# Antibody contacts on a helical face of a tick CHCHD7

A surface that mixes oily and charged side chains poses a chemical problem: a binder has to cover the nonpolar parts without leaving polar groups cut off from both water and partners. The site on coiled-coil-helix-coiled-coil-helix domain-containing protein 7 (CHCHD7) from Ixodidae is such a surface, largely helical, with aromatic rings and methionine lying among lysines and acidic residues. All structures and binding effects here are computed, and none is measured.

Target sequence: MMTGASSTRTQSFENAAEQRNNNPCFKEQKLSMKCLEDNGYDYDKCQAYFANFKACKGFWLAIVKDRRRKGIHPAMPPLEERDSIKQEYLKQEAQRRRSGGRPGS

Starting antibody Fv: VH: QVQLVQSGAEVKKPGASVKVSCKASGYTFTKYLINWMRQAPGQGLEWMGWIAPKTGYTTYADKFQGRVTFTLDTSISTAYMELSRLRSDDTAVYYCARLNNFLDSGIYGLDIWGQGTLVTVSS VL: DVVMTQSPLSLPVTLGQPASISCRSSQSIEDFHFGIVLHWYLQKPGQSPQLLIYLVSNRASGVPDRFSGSGSGTDFTLKISRVEAEDVGVYYCMQDLQLLITFGQGTKLEIK

Structure prediction before any mutation:
């Protein structure tokens, strides 16, 4: 009639892969949750990890927003492209900071 | 085959203690919090707290602080709930359930529950 | 403490008709990691509760698509598009912000 055991194992594997593809900050989220687990869910002790996860989310939101404006599909970059996109963004940020510096500095 | 199996029904007198067991099988016991709930006859669900099998950390709901203790025997994948200084209004079905953490399986919530343990406290 | 308030507490429904259950939280239940941590459970007569909906709108494994969840802010709804005899039981909403769980009072659904 109903079988539950098989679907649990299959669902776990597929859902984990789906999570990585849909969440470019999966590693940062796991590290933040691990901090809570290791510290009895004392949120004050884990603020640096929360900040890191928040920064990751902000970065990829900016990338998705830029790709939507440019008509690039998919808006969330595939896993294999994410490292190079991050490096190009960081290079562009460094270049903008040099260009935006005050004269005589 | 993922399941939580609880110990059998108990009858206790006021002032006694009860210890309910919850044995896990079919999954890695240390990956998920074990939550404890109870349900008095004809009433809703009431959360009592949780224990983290990986670390032994516990959190108790305020109502039960000082009367409830959660323990583990990880060698047999078993969690225990002990409730002391029992009163007649502690008569309830007691449940254990694992909290699925989303990050390993993509499901969040109390996805596997024990069958329940009736504890009756009567003079 | 986050208080979860359900309505109605008793819900008689004719077979094949829709049903709707409301749940309201006393404060925001937005979790930093997971978003809104609002979940629904069904306890059929004589059984342990079972997970129906997690994180507002996601159906648990094996839950028919006639069940749907929605909501935002502090107001949430569970809908059953066509009630079947096997849907009889008590429905609970639950929140677990910071892993501190509270349940609604329950809504008893019965066939009229």
């Amino acid at each position: 009639m109903m079988t539950g055991a098989s679907s649990t194992r299959t669902q776990s594997f597929e859902n984990a892969a789906e999570q990585r593809n849909n969440n470019p900050c999966f590693k940062e989220q796991k590290l933040s949750m691990k901090c809570l687990e290791d510290n009895g869910y004392d949120y004050d002790k884990c603020q640096a990890y929360f900040a890191n996860f928040k920064a990751c989310k902000g970065f990829w939101l900016a990338i998705v927003k830029d790709r939507r404006r440019k008509g690039i599909h998919p808006a969330m970059p595939p896993l294999e492209e994410r490292d190079s996109i991050k490096q190009e963004y960081l290079k562009q940020e460094a270049q903008r900071r040099r260009s935006g510096g005050r004269p005589g500095s | 085959q993922v399941q939580l199996v609880q110990s059998g029904a108990e009858v206790k007198k006021p002032g006694a203690s009860v210890k309910v067991s919850c044995k896990a099988s079919g999954y890695t016991f240390t990956k998920y919090l074990i939550n404890w709930m109870r349900q008095a006859p004809g009433q809703g669900l009431e959360w009592m707290g949780w224990i983290a099998p990986k670390t032994g950390y516990t959190t108790y709901a305020d109502k039960f602080q000082g009367r409830v203790t959660f323990t583990l025997d990880t060698s047999i994948s078993t969690a225990y709930m002990e409730l002391s200084r029992l009163r007649s209004d502690d008569t309830a079905v007691y449940y254990c359930a694992r909290l699925n953490n989303f990050l390993d399986s993509g499901i969040y919530g109390l996805d596997i529950w024990g069958q329940g343990t009736l504890v009756t406290v009567s003079s | 403490d986050v208080v979860m308030t359900q309505s109605p507490l008793s819900l008689p429904v004719t077979l094949g008709q829709p049903a709707s259950i409301s749940c309201r939280s006393s404060q925001s239940i937005e979790d930093f990691h997971f978003g809104i941590v609002l979940h629904w459970y069904l306890q059929k007569p004589g059984q342990s509760p079972q997970l129906l909906i997690y994180l507002v709108s996601n159906r648990a494994s094996g839950v028919p698509d006639r069940f749907s969840g929605s909501g935002s802010g502090t107001d949430f709804t569970l809908k059953i598009s066509r009630v079947e005899a096997e849907d009889v039981g008590v429905y609970y909403c639950m929140q677990d912000l910071q892993l501190l769980i509270t349940f609604g009072q329950g809504t008893k659904l019965e066939i009229k």

H: and L: mark the binder's heavy and light chains, and residues without a prefix belong to the target. Numbering is sequential along each chain. Each mutant is built on and compared with the current lead, initially the starting Fv.

## The light-chain loops

Predicted binding after L:Gln98→Leu remains comparable, so the current lead stays. In CDR-L3, the glutamine rests against Tyr43, whereas leucine only grazes that ring in a shifted pose. This contact seems to depend little on the amide.

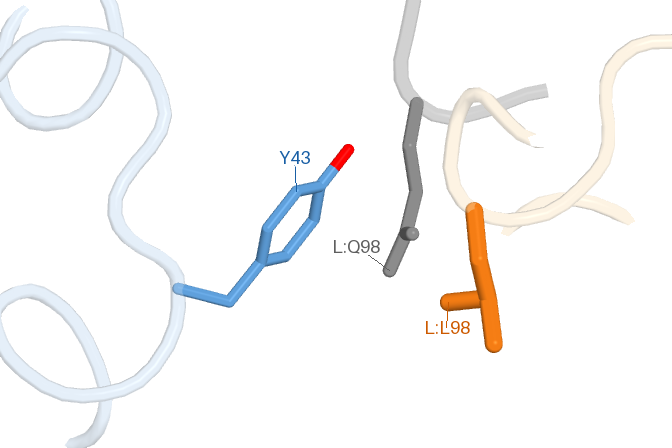
L:Gln98→Leu beside Tyr43, with the old side chain in gray, the new one in orange and the target in blue. Dashes in these pictures mark polar contacts in a single prediction; the text goes by what most predictions agree on, which may be fewer bonds.

For L:His33→Lys/L:Ser61→Asn, the prediction is that binding deteriorates, and neither edit is kept. L:His33 in CDR-L1 makes a backbone hydrogen bond with Gln29, hydrogen-bonds to Ser32 and nestles against Ser32, Met33, Phe50 and Phe53. L:Ser61 in CDR-L2 has no consistent target contact. The mutant cannot be placed reliably. Losing the histidine is the likelier cause, though the pairing leaves that unproven.

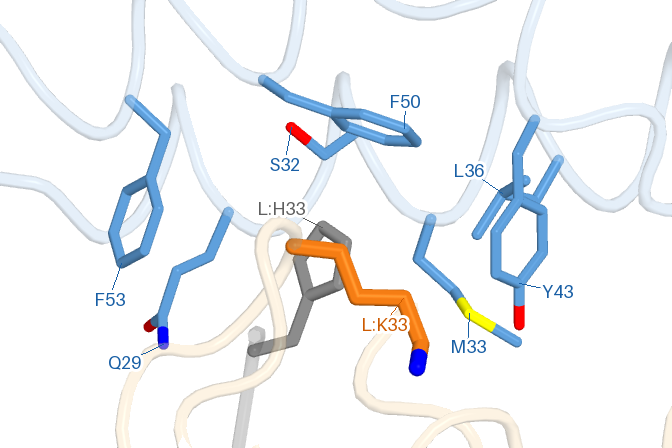
L:His33→Lys with target residues including Gln29, Ser32, Met33, Phe50 and Phe53.

Compared with the current lead, the L:His33→Phe mutant shows a loss of predicted affinity and is dropped. Phenylalanine offers a ring to Phe50 and Phe53, but its side chain cannot hydrogen-bond to Ser32. No dependable pose emerges, so the need for a polar ring is an inference.

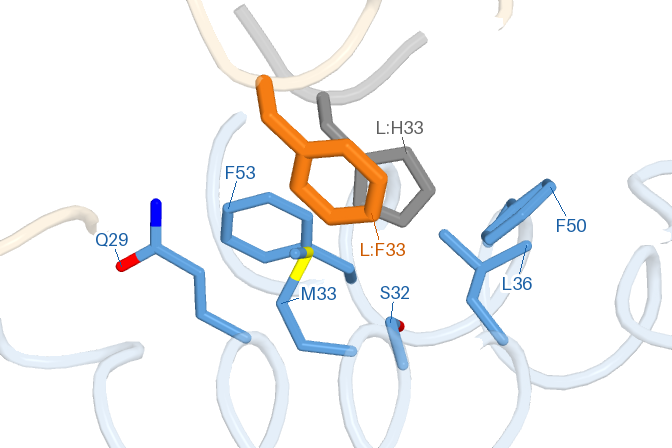
L:His33→Phe with Gln29, Ser32, Met33, Leu36, Phe50 and Phe53.

Modelled binding after L:Phe34→Leu stays about the same, and the current lead is unchanged. Either side chain lies against Met33, which suggests that this CDR-L1 contact does not require a ring. As the pose shifts, H:Lys54 meets Asp38 and H:Tyr57 leaves Asn39.

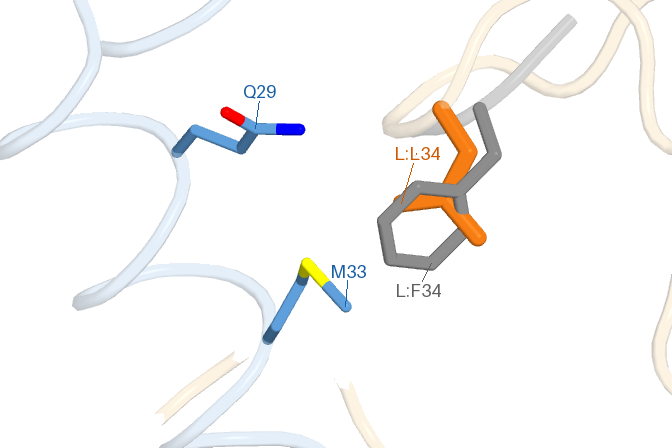
L:Phe34→Leu beside Gln29 and Met33.

The takeaway for L:His33→Tyr is that predicted binding deteriorates, so histidine stays. The mutant has no trustworthy pose to inspect. Tyrosine can form hydrogen bonds, but its hydroxyl reaches farther than the histidine nitrogens. Together with lysine and phenylalanine, it suggests that the space between Ser32 and the target's rings suits a compact, polar ring.

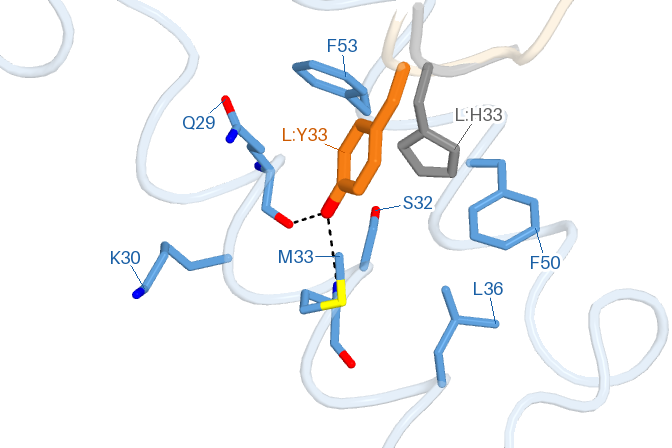
L:His33→Tyr with target residues including Gln29, Ser32, Met33, Phe50 and Phe53.

## The heavy-chain loops

Against the current lead, the H:Asn101→Tyr mutant shows essentially no change in computed affinity and is not adopted. The CDR-H3 asparagine only brushes Glu37. Tyrosine reaches Met33 and Tyr41 and hydrogen-bonds to the latter, while H:Lys54 gains a salt bridge with Glu37. The contacts do not explain why these additions bring no benefit.

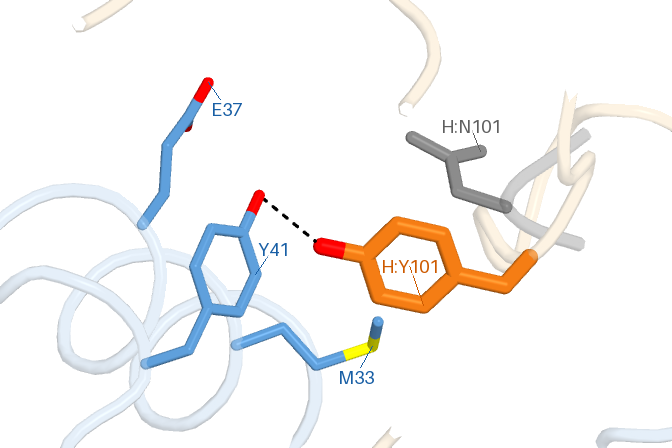
H:Asn101→Tyr with Met33, Glu37 and Tyr41.

Predicted binding after H:Trp50→His/H:Ser105→Phe deteriorates, and both edits are discarded. H:Trp50 in CDR-H2 leans on Tyr41, while H:Ser105 in CDR-H3 scarcely reaches Asn15. The mutant's placement is uncertain. A smaller ring may cover Tyr41 less well, or the added phenylalanine may crowd its surroundings, and the effects cannot be separated.

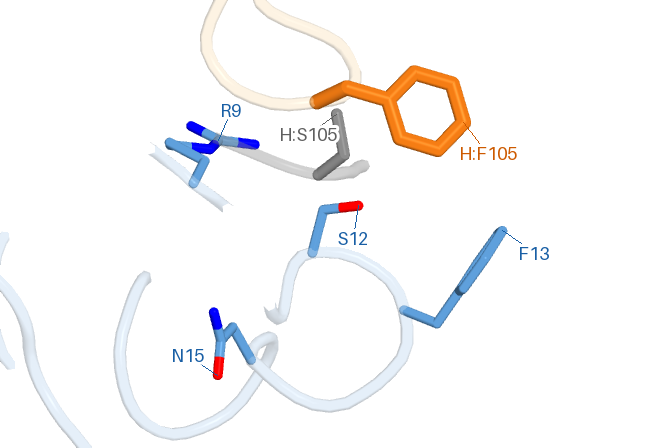
H:Ser105→Phe with Arg9, Ser12, Phe13 and Asn15.

For H:Phe102→Lys, the prediction is that binding improves, and this mutant becomes the current lead. The CDR-H3 phenylalanine lies against polar Gln19, whereas lysine forms a salt bridge with Glu37 on a target helix. Pairing opposite charges plausibly makes better use of this position. The pose also moves, letting H:Asn101 hydrogen-bond to Tyr41 and L:Leu55 touch Phe13, so the gain may extend beyond the salt bridge.

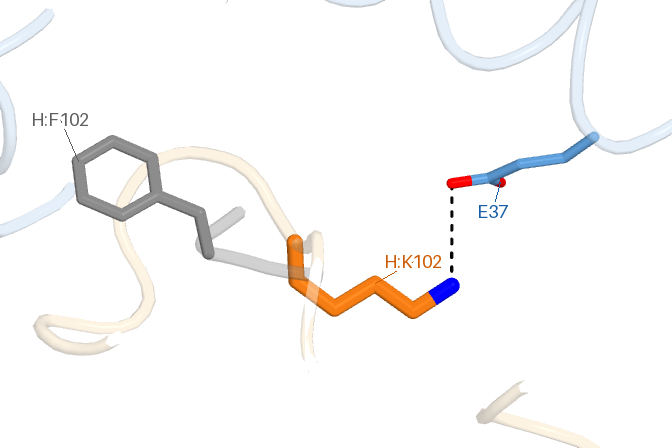
H:Phe102→Lys beside Glu37, with the old binder laid onto the new pose.

Compared with the current lead, the H:Asn101→Val mutant shows a large loss of predicted affinity and is rejected. Asparagine now hydrogen-bonds to Tyr41, which the valine side chain cannot do, and branching near the backbone may also strain the loop. The tyrosine tolerated earlier does make that bond. Both explanations remain tentative, since the valine mutant has no reliable pose.

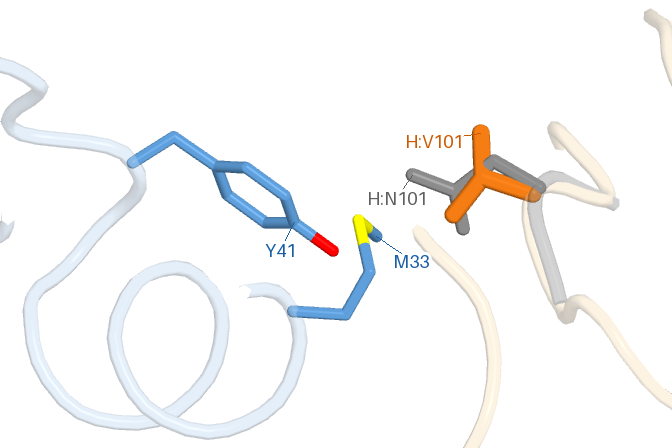
H:Asn101→Val with Met33 and Tyr41, the mutant laid onto the earlier design's pose.

## CDR-L1 at Phe50 and Phe53

Computed binding after L:Phe32→Tyr remains comparable, and the edit is not kept. Both rings sit against Phe50 and Phe53, and tyrosine adds hydrogen bonding to the backbone of Phe50 and Lys54. That bonding may only repay the cost of taking the hydroxyl out of water.

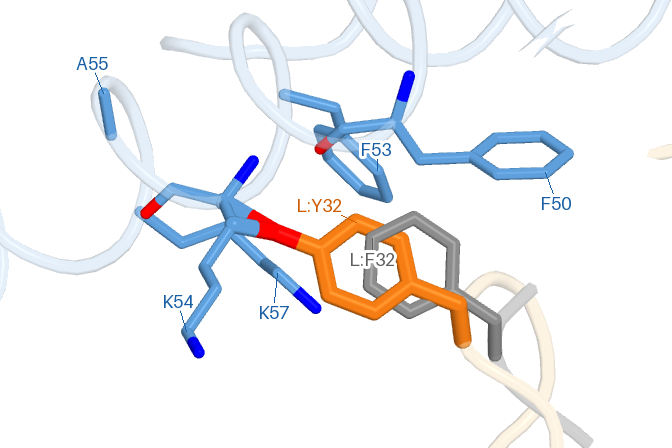
L:Phe32→Tyr with Phe50, Phe53, Lys54, Ala55 and Lys57.

The takeaway for L:Phe32→Leu is that predicted binding improves, making this the current lead. In an adjusted pose, leucine keeps the contacts with Phe50 and Phe53 and also reaches Lys54. A smaller, flexible hydrocarbon may fit this helical surface more closely than either flat ring.

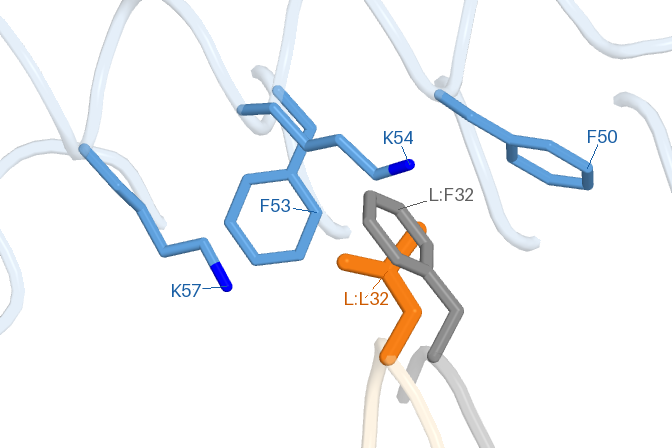
L:Phe32→Leu with Phe50, Phe53, Lys54 and Lys57.

Relative to the current lead, the L:Leu32→Thr mutant loses modelled affinity, so leucine stays. The binder shifts, and threonine retains Phe53 and makes a backbone hydrogen bond with Lys57 but gives up Phe50 and Lys54. It is probably too short and polar to span the patch.

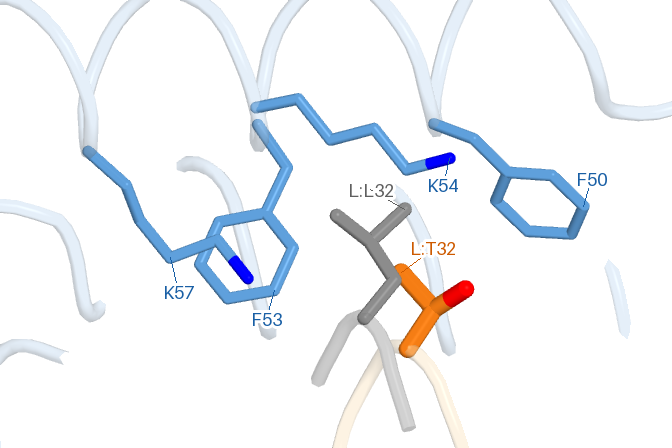
L:Leu32→Thr with Phe50, Phe53, Lys54 and Lys57.

## The Met33 helix and the Tyr41 loop

Predicted binding after H:Leu103→Tyr deteriorates, and the edit is dropped. This CDR-H3 leucine fits among Phe26, Gln29, Lys30 and Met33, across successive helical turns. Tyrosine keeps only Gln29 in an altered pose, suggesting that a long, rigid ring cannot settle into the same space.

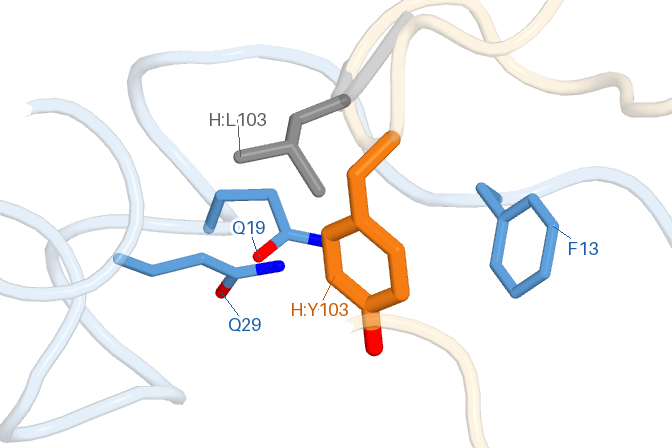
H:Leu103→Tyr with Phe13, Gln19 and Gln29, the old binder laid onto the new pose.

For H:Tyr57→Gln/L:Leu99→Phe, binding is expected to improve, and both edits enter the current lead. In CDR-H2, glutamine keeps the tyrosine's contact with Gly40 but not Asn39. In CDR-L3, phenylalanine touches Met33 as well as Tyr41, where leucine reaches only Tyr41. The pose changes, bringing H:Thr55 against Gly40 and H:Asp104 into a salt bridge with Lys30. Wider nonpolar coverage is a plausible contributor, but neither edit is tested alone.

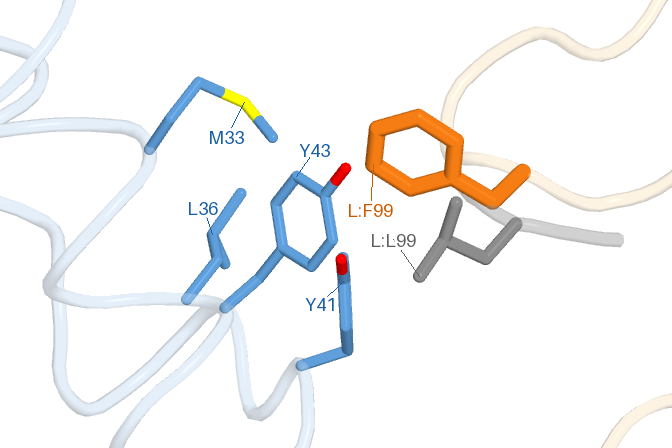
L:Leu99→Phe with Met33, Leu36, Tyr41 and Tyr43.

Compared with the current lead, the H:Asn101→Trp/H:Leu103→Gln mutant shows a large loss of predicted affinity and is set aside. Tryptophan lies against Met33, Glu37 and Tyr41 but lacks the asparagine's hydrogen bond to Tyr41. Glutamine touches Met33 and hydrogen-bonds to Glu37, abandoning the leucine's contacts with Phe26, Gln29 and Lys30 and its backbone hydrogen bond with Gln19.

In the shifted pose, H:Lys54 trades an unfavorable approach to Lys34 for a salt bridge with Glu37, but H:Thr55 leaves Gly40 and H:Asp104 loses Lys30. The new contacts apparently cannot replace the old, and either edit or both may be responsible.

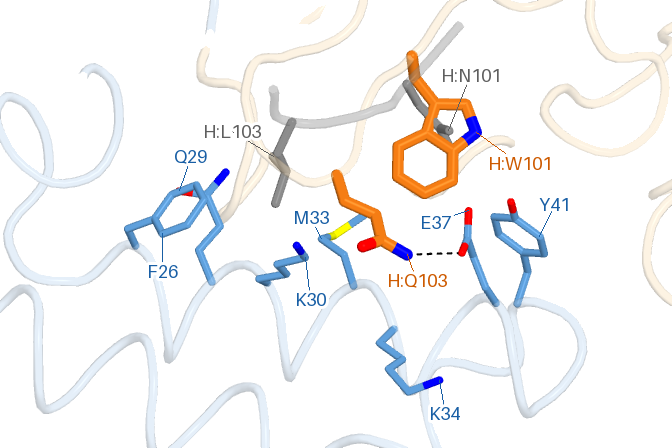
H:Asn101→Trp/H:Leu103→Gln with Phe26, Gln29, Lys30, Met33, Lys34, Glu37 and Tyr41.

## The whole interface

The best design carries H:Tyr57→Gln/H:Phe102→Lys/L:Phe32→Leu/L:Leu99→Phe. Its predicted binding is far better than that of the starting Fv, and its interface is modelled with confidence.

Final sequence: VH: QVQLVQSGAEVKKPGASVKVSCKASGYTFTKYLINWMRQAPGQGLEWMGWIAPKTGQTTYADKFQGRVTFTLDTSISTAYMELSRLRSDDTAVYYCARLNNKLDSGIYGLDIWGQGTLVTVSS VL: DVVMTQSPLSLPVTLGQPASISCRSSQSIEDLHFGIVLHWYLQKPGQSPQLLIYLVSNRASGVPDRFSGSGSGTDFTLKISRVEAEDVGVYYCMQDLQFLITFGQGTKLEIK

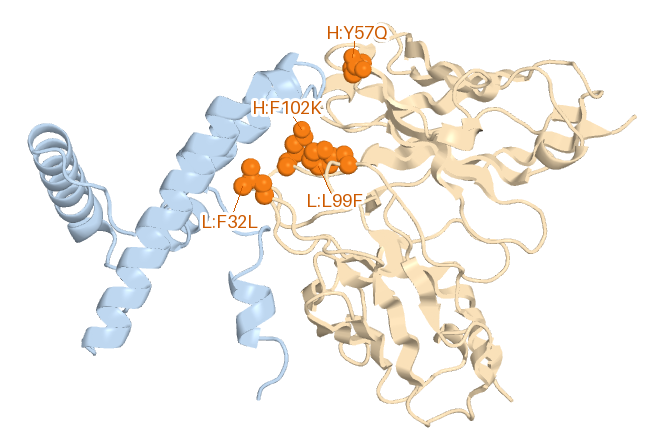
The final complex, with the target in pale blue, the binder in pale orange and side chains that differ from the start as orange spheres.

The predictions favor leucine on the nonpolar helical patches: H:Leu103 among Phe26, Gln29, Lys30 and Met33, and L:Leu32 against Phe50, Phe53 and Lys54. They also favor well-placed polar groups, with L:His33 at Ser32, H:Asn101 at Tyr41 and a positive charge, H:Lys102, opposite Glu37. In the final model, H:Asp104 pairs with Lys30, and H:Lys54 pairs with Asp38 while remaining close to Lys34. H:Leu33, H:Trp50 and L:Phe99 give Tyr41 hydrophobic cover, although L:Phe99 is supported only together with H:Gln57.

Leucine is tolerated in place of L:Gln98 or L:Phe34, without predicted gain. The changes to avoid are lysine or larger rings in place of L:His33, valine for H:Asn101, a short polar side chain for L:Leu32, and bulky or polar replacements for H:Leu103, bearing in mind that some of these appear only in paired edits. Across this site, the predictions favor matched shape and charge over added bulk or extra hydrogen bonds alone.